# Substitutions in a minibinder against a methyltransferase family protein

The target is a methyltransferase family protein, possibly one domain of it.

Target sequence: MKEDVKVSQMDKEHLRLIRKNVSDFIEKCALKYDKQGTYLLDIAPQDYEGAIAFFKETNVYTLDINPEAEADYTVDICQNSEELIDDNYFDYILCTEVLEHTLNPFSAIKEINRILKPGGLVFITVPFNFRIHGPLPDCWRFTEYGLKELLKKFTIKSLEKIETADRDLMPIHYRVIAKKEEC

Starting binder sequence: MIRFKAYALNKDGEEVEAEVEADVSDPSLSEAERIQAVARAIRLALREAAGSPPPPEQQRPIRETARRALQ

In silico complex, binder last:
């Protein structure tokens, strides 16, 4: 046996639940919001099938900081990219399992807000009760209070969590739908 | 320093031409990083010429143009 990071049965179960919750969430969002003539930006879909697997009518584009990912945009979502992406462009932004890997999640949310259309939606997932994981860095664990502060310029339409069995105040995973003000 | 012409459509469907200059001399850049540096230079030049950034559907073609410019 090679020396590897030890992975507990709880870690395996939490990973399974998180992956299912992400997939179920994207499917739920697509069932409600998939619509011809709309534009979605999928941030860092990497290990997931991403929005393209579920949004059939919406025009799906990708963003990743890693040039090897060959996304439509190679940029850091933590940076202002107004030279490359106009204000108020996308109807939807998918941001699943991204914010915990950013160096500045406030800056990432600010850029997401800028490029969303007024009334546009961001779909977010993040883990809480889950071990440090790749891709590195893995910087943050957010509670619902941290998510509300990050999203203070949005109206939160839903905020849902999976609880750890028999452990109050220890959610495994959050999923959030937030809406940019209409103006 | 590489120099070449790039083309895209503006919001009215008209072809826009721009002169592109990109510095890819940094020996630490990977091939993917070189392509993205040139692609970024194309995007910025076309934005200036067209008055708005190239739309999402043009991003992959721009990357392919950048790849060819490096060959």
């Amino acid at each position: 046996m090679k020396e590897d990071v030890k992975v507990s049965q709880m870690d395996k179960e939490h990973l399974r639940l998180i992956r299912k919750n992400v997939s179920d969430f994207i499917e739920k969002c697509a069932l409600k919001y998939d619509k011809q003539g709309t534009y979605l930006l999928d941030i860092a879909p990497q290990d997931y099938e991403g929005a393209i697997a579920f949004f059939k009518e919406t025009n799906v584009y990708t963003l990743d900081i890693n040039p090897e990912a060959e996304a439509d945009y190679t940029v850091d979502i933590c940076q202002n990219s107004e030279e490359l992406i106009d204000d108020n462009y996308f109807d939807y932004i998918l941001c699943t399992e991204v914010l915990e890997h950013t160096l500045n999640p406030f800056s990432a949310i600010k850029e997401i807000n800028r490029i969303l259309k007024p009334g546009g939606l961001v779909f977010i997932t993040v883990p809480f009760n889950f071990r440090i994981h790749g891709p590195l860095p893995d910087c943050w664990r957010f509670t619902e209070y941290g998510l509300k502060e990050l999203l203070k310029k949005f109206t939160i339409k839903s905020l849902e969590k999976i609880e750890t069995a028999d452990r109050d105040l220890m959610p495994i995973h959050y999923r959030v739908i937030a809406k940019k003000e209409e103006c | 320093m590489i120099r070449f012409k790039a083309y895209a459509l503006n919001k009215d469907g008209e072809e826009v031409e721009a002169e592109v200059e990109a510095d890819v001399s940094d020996p630490s850049l990977s091939e993917a990083e070189r392509i993205q540096a040139v692609a970024r230079a194309i995007r910025l030049a076309l934005r200036e010429a067209a008055g708005s950034p190239p739309p999402p559907e043009q991003q992959r073609p721009i990357r392919e143009t950048a790849r060819r410019a490096l060959q």

All structures and binding effects described here come from computation, not from measurement.

## Q59I

Gln59, in the binder's second helix, rests against the target's Asp72 and Tyr73. With Q59I, would the binder be predicted to hold the target more firmly?

No, less firmly, so the starting design remains the parent sequence. Isoleucine touches the same residues, but elsewhere the binder's Arg40 loses its salt bridge to the target's Glu83, and the binder's Glu33 approaches the like-charged target Glu68. These shifts may account for the loss.

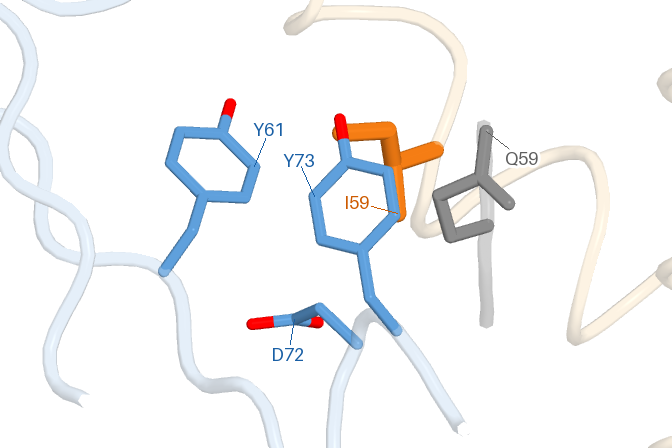
Q59I beside the target's Tyr61, Asp72 and Tyr73, with the old side chain gray, the new one orange and target residues blue. The close-ups each come from a single predicted structure, whose polar contacts are dashed; a bond that most other predictions lack is treated as absent in the text.

## E57R

The binder's Glu57, also in the second helix, lies against the target's Tyr61. True or false: E57R would boost predicted affinity.

False; it falls sharply, and the parent sequence stays. The variant has no reliable modelled position on the target. The longer, oppositely charged side chain may suit this site poorly, but no contacts are available to confirm that.

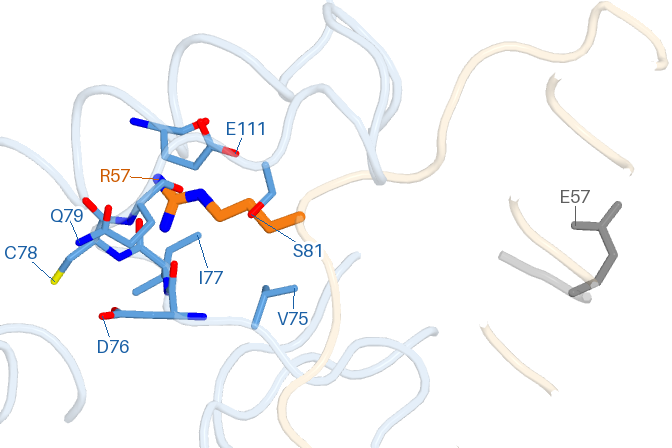
E57R overlaid on the parent's pose, with target residues including Asp76, Gln79 and Glu111.

## R67H

Arg67, farther along the binder's second helix, only grazes the target's Glu70. Does R67H make this a weaker binder in the model?

Yes, weaker, and histidine is dropped. Again the complex cannot be placed with confidence. So marginal a contact explains little, although arginine's positive charge may help near this acidic patch.

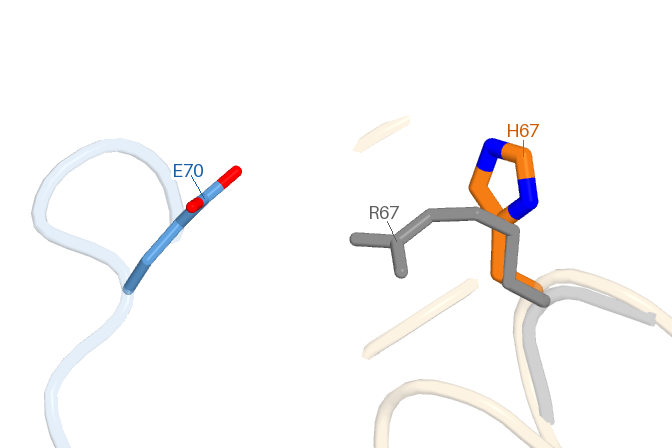
R67H overlaid on the parent's pose, beside the target's Glu70.

## Q36E

Gln36, in the binder's first helix, sits against the target's Pro67 and Thr74. Would Q36E be expected to tighten the binder's grip?

Yes, by a large margin, and the variant becomes the parent sequence. Glutamate keeps the packing and adds a hydrogen bond to Thr74. A carboxylate is a good acceptor for a threonine hydroxyl, which probably outweighs the hydrogen bond lost between the binder's Arg63 and the target's Glu70 backbone.

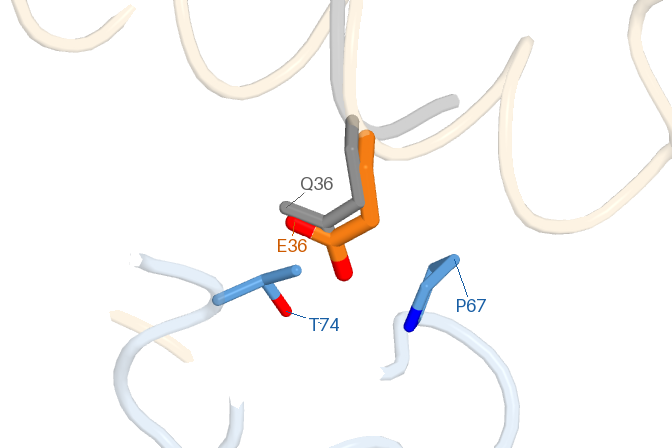
Q36E with the target's Pro67 and Thr74.

## R43M

The binder's Arg43, in the first helix, leans on Leu84 in a target loop. True or false: R43M would raise computed affinity.

True, it goes up, and Met43 joins Glu36 in the parent sequence. Methionine touches the same leucine. The likely advantage is that a flexible, nonpolar side chain can cover Leu84 without bringing a charge against it.

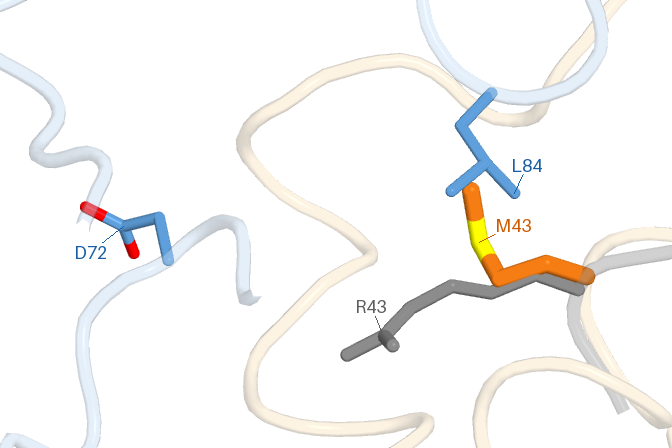
R43M with the target's Asp72 and Leu84.

## P56M

Pro56, at the start of the binder's second helix, nestles among the target's Tyr61, Tyr73, Tyr89 and Phe90. Is P56M predicted to weaken binding?

Yes, severely, so proline stays. No trustworthy arrangement of the complex emerges. Proline's compact ring stacks well on aromatic rings and stiffens the backbone, and methionine probably gives up both benefits despite being hydrophobic.

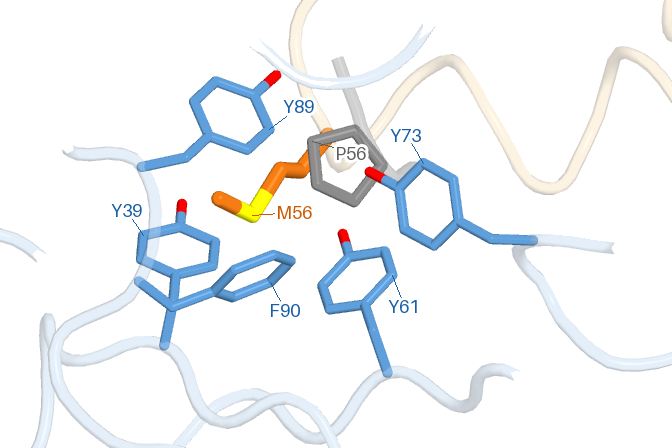
P56M with the target's Tyr39, Tyr61, Tyr73, Tyr89 and Phe90.

## L44V

Leu44, in the binder's first helix, contacts the target's Glu83. With L44V, would the modelled complex hold together more firmly?

No, about as firmly as before, and this step leaves the parent sequence unchanged. Valine still reaches Glu83, which suggests that leucine's extra length contributes little.

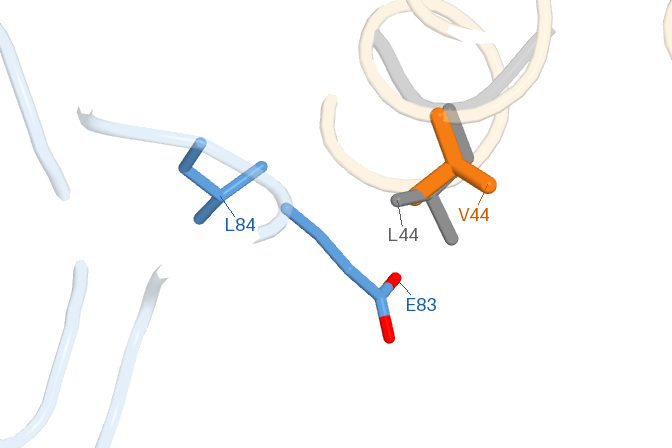
L44V with the target's Glu83 and Leu84.

## R40W

In the current parent sequence, Arg40 of the first helix just brushes the target's Leu84. True or false: R40W would improve predicted affinity.

False; it goes down, and arginine is retained. Tryptophan packs against the target's Val75 and Leu84, so the added contact does not explain the result. Its bulky double ring may be awkward to accommodate here.

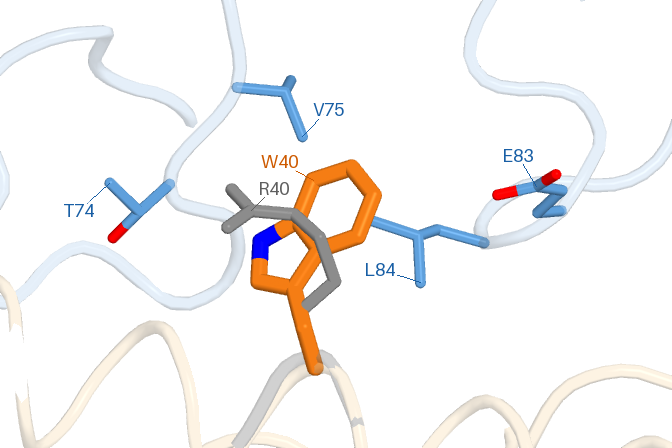
R40W with the target's Thr74, Val75, Glu83 and Leu84.

## E57I

The binder's Glu57 now makes only glancing contact with the target's Tyr61 and Tyr89. Does E57I lower the expected binding strength?

Yes, greatly, and it is not kept. Ile57 forms a backbone hydrogen bond to Tyr61, while the binder's Arg60 loses its bond to the target's Glu70 backbone. Neither change readily explains so large a drop. Since arginine also fares badly, the acidic side chain itself may matter, perhaps partly by stabilizing the start of the helix.

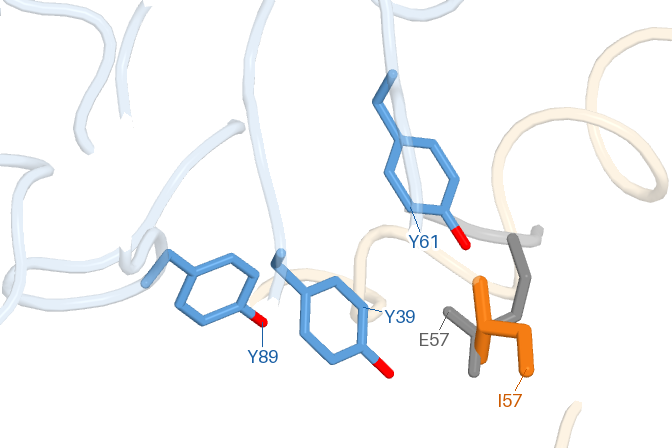
E57I with the target's Tyr39, Tyr61 and Tyr89.

## R60K

Arg60, in the binder's second helix, forms a salt bridge with the target's Asp72 and a hydrogen bond to the Glu70 backbone. Would R60K give a firmer predicted hold?

No, about the same, so the parent sequence keeps arginine. Lysine only skims Glu70 and Asp72. Those specific bonds therefore seem dispensable, at least while a positive charge remains nearby.

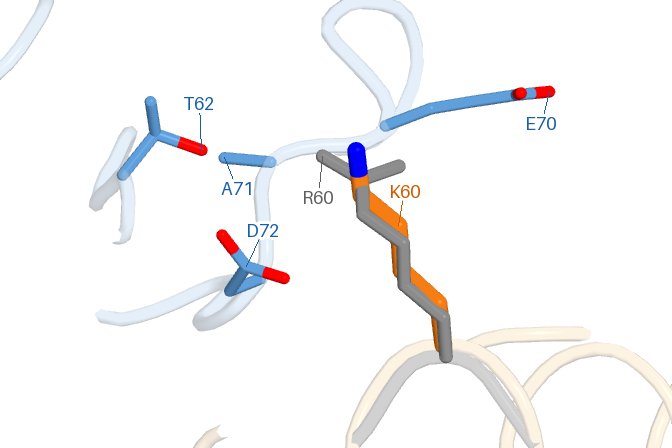
R60K with the target's Thr62, Glu70, Ala71 and Asp72.

## A39V, L44V and Q59I

This step combines three substitutions. The binder's Ala39, in the first helix, has no consistent contact with the target, while Leu44 meets the target's Glu83 and Gln59 meets its Asp72 and Tyr73. True or false: A39V, L44V and Q59I together would boost computed affinity.

True, it rises, and all three enter the parent sequence. Val39 still makes no lasting contact, Val44 stays on Glu83, and Ile59 reaches Tyr61 as well as Asp72 and Tyr73. New hydrogen bonds link the binder's Ser30, Arg47 and Glu57 to the target's Glu68, Glu82 backbone and Tyr39, respectively, though a few other contacts lapse.

This step cannot assign credit to any one substitution. Alone, in earlier backgrounds, L44V is neutral and Q59I unfavorable, so context appears to matter.

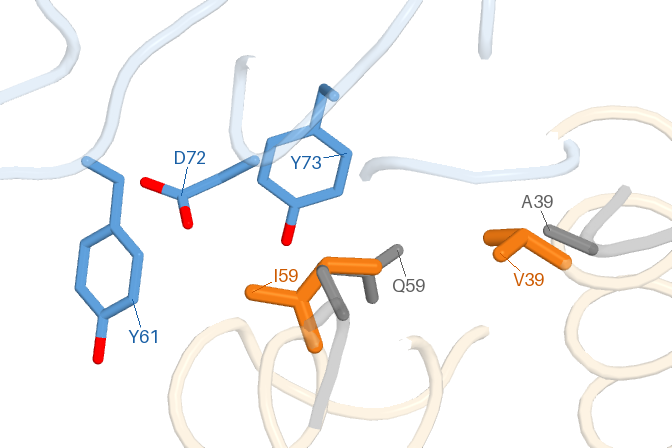
Q59I and A39V, with the target's Tyr61, Asp72 and Tyr73.

## A32D

Ala32, early in the binder's first helix, fits against Pro67 and Glu68 in a target helix. Does A32D make the predicted binding weaker?

Yes, weaker, and alanine stays. Aspartate keeps the packing but puts a negative charge near the target's Glu68 and Glu70, and the binder's Ser30 loses its hydrogen bond to Glu68. Repulsion is the likely cause: an acid that suits position 36 finds like-charged neighbors one helical turn away.

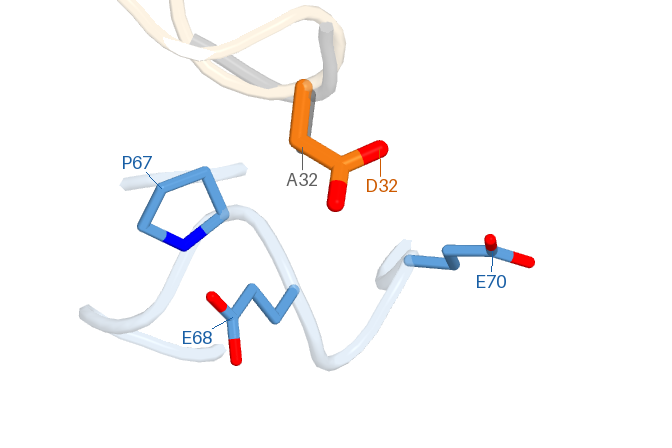
A32D with the target's Pro67, Glu68 and Glu70.

## R40Y

The binder's Arg40 now rests on the target's Leu84. With R40Y, would the binder be expected to hold on more tightly?

No, about as tightly as before, and the parent sequence stands. Tyrosine keeps the Leu84 contact and forms a hydrogen bond to the target's Glu83, but the binder's Arg47 loses its bond to the Glu82 backbone. The gain and loss may cancel. A single ring with a polar tip seems easier to accommodate than tryptophan, though the backgrounds differ.

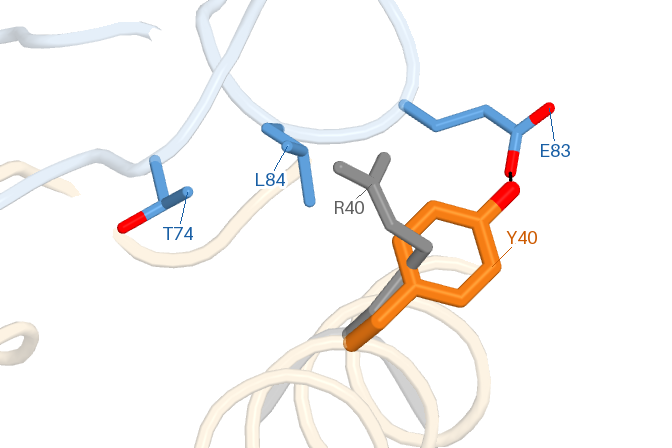
R40Y with the target's Thr74, Glu83 and Leu84.

## I59Q

The binder's Ile59 spans the target's Tyr61, Asp72 and Tyr73. True or false: restoring the original residue with I59Q would increase predicted affinity.

False; it drops steeply, so isoleucine remains. Glutamine touches only Tyr73, and the binder's Arg63 no longer packs against Asp72. This step isolates position 59 and shows that isoleucine matters in this background. It probably helps when it can reach both tyrosines, which it does not do in the starting background.

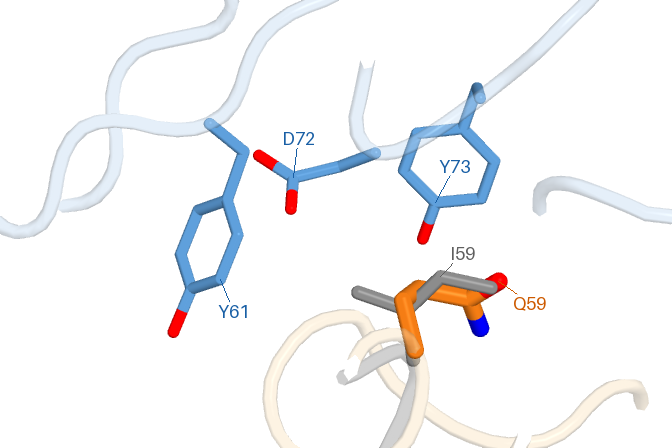
I59Q with the target's Tyr61, Asp72 and Tyr73.

## E57I with Val39, Val44 and Ile59

In this parent sequence, the binder's Glu57 lies against the target's Tyr39 and forms a hydrogen bond with it. Does E57I weaken the modelled binding here?

Yes, by a wide margin, and glutamate is kept. The variant has no dependable placement on the target. Isoleucine's side chain cannot form the bond to Tyr39, but it also does poorly in a background without that bond, so this is probably only part of the reason.

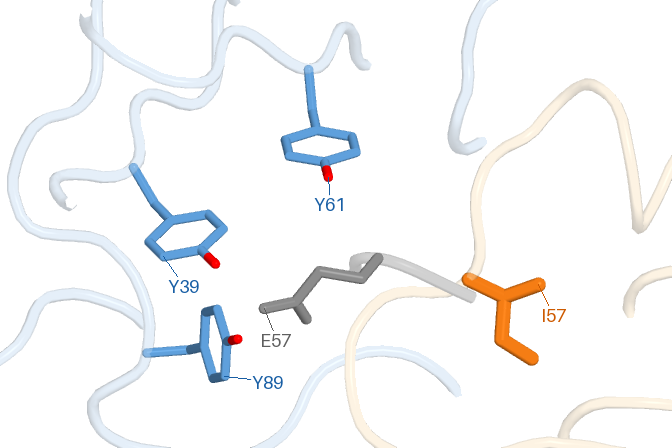
E57I overlaid on the parent's pose, with the target's Tyr39, Tyr61 and Tyr89.

## E33I, E36S and I59W

In the binder's first helix, Glu33 grazes the target's Pro67, and Glu36 packs against Pro67 and Thr74, with a hydrogen bond to the latter. Ile59 covers the target's Tyr61, Asp72 and Tyr73. Would E33I, E36S and I59W together give a firmer predicted hold?

No, a far looser one, and none is carried forward. Ile33 settles on Pro67, while Ser36 keeps the Thr74 bond but no longer reaches Pro67. Trp59 touches both tyrosines but not Asp72, and the binder's Glu57, Arg60 and Arg63 each lose contact with part of the target. Serine may be too short or tryptophan too large, but their effects cannot be separated from each other or from that of E33I.

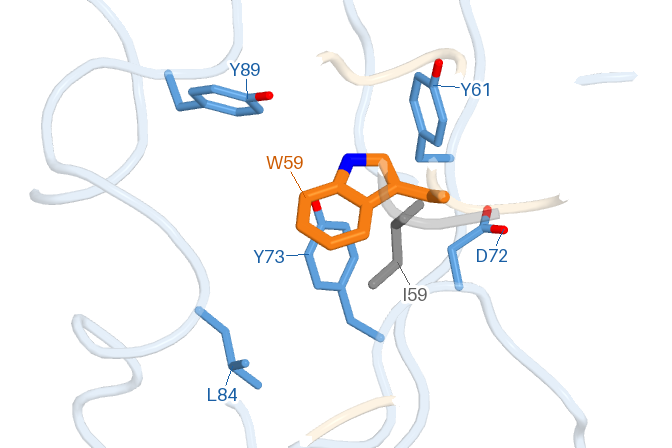
I59W with the target's Tyr61, Asp72, Tyr73, Leu84 and Tyr89.

## What this target wants from a binder

The best design carries Q36E, A39V, R43M, L44V and Q59I. It is predicted to bind far better than the starting design, with a confidently modelled interface.

Final binder sequence: MIRFKAYALNKDGEEVEAEVEADVSDPSLSEAERIEAVVRAIMVALREAAGSPPPPEQIRPIRETARRALQ

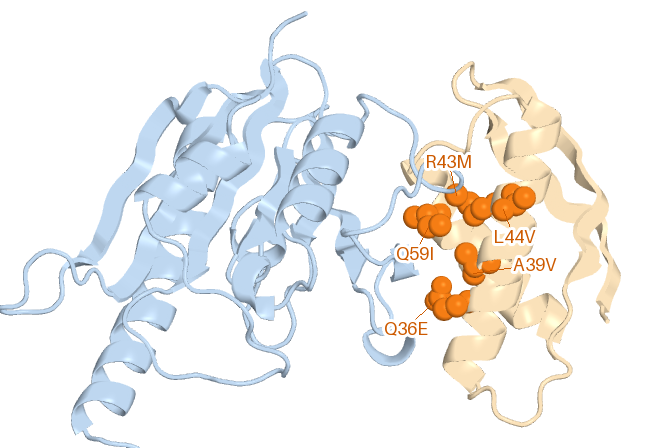
The whole final complex, with the target pale blue, the binder pale orange and side chains that differ from the start as orange spheres.

Along the binder's first helix, the predictions favor glutamate at 36 to bond with the target's Thr74 and cover Pro67, and nonpolar methionine at 43 against Leu84. Position 32, beside the target's Glu68, does better with small, neutral alanine than with an acid. Position 44 accepts leucine or valine, and position 40 accepts arginine or tyrosine but disfavors tryptophan. Val39 is never tested alone.

In the second helix, the predictions favor proline at 56 among the target's Tyr61, Tyr89 and Phe90, and glutamate at 57 near Tyr39. Isoleucine is preferred at 59, provided the surrounding design lets it span Tyr61, Asp72 and Tyr73. Either arginine or lysine serves at 60 near Asp72, and arginine is preferred to histidine at 67. The single substitutions most worth avoiding are methionine at 56, arginine or isoleucine at 57, and a return to glutamine at 59 in the final background.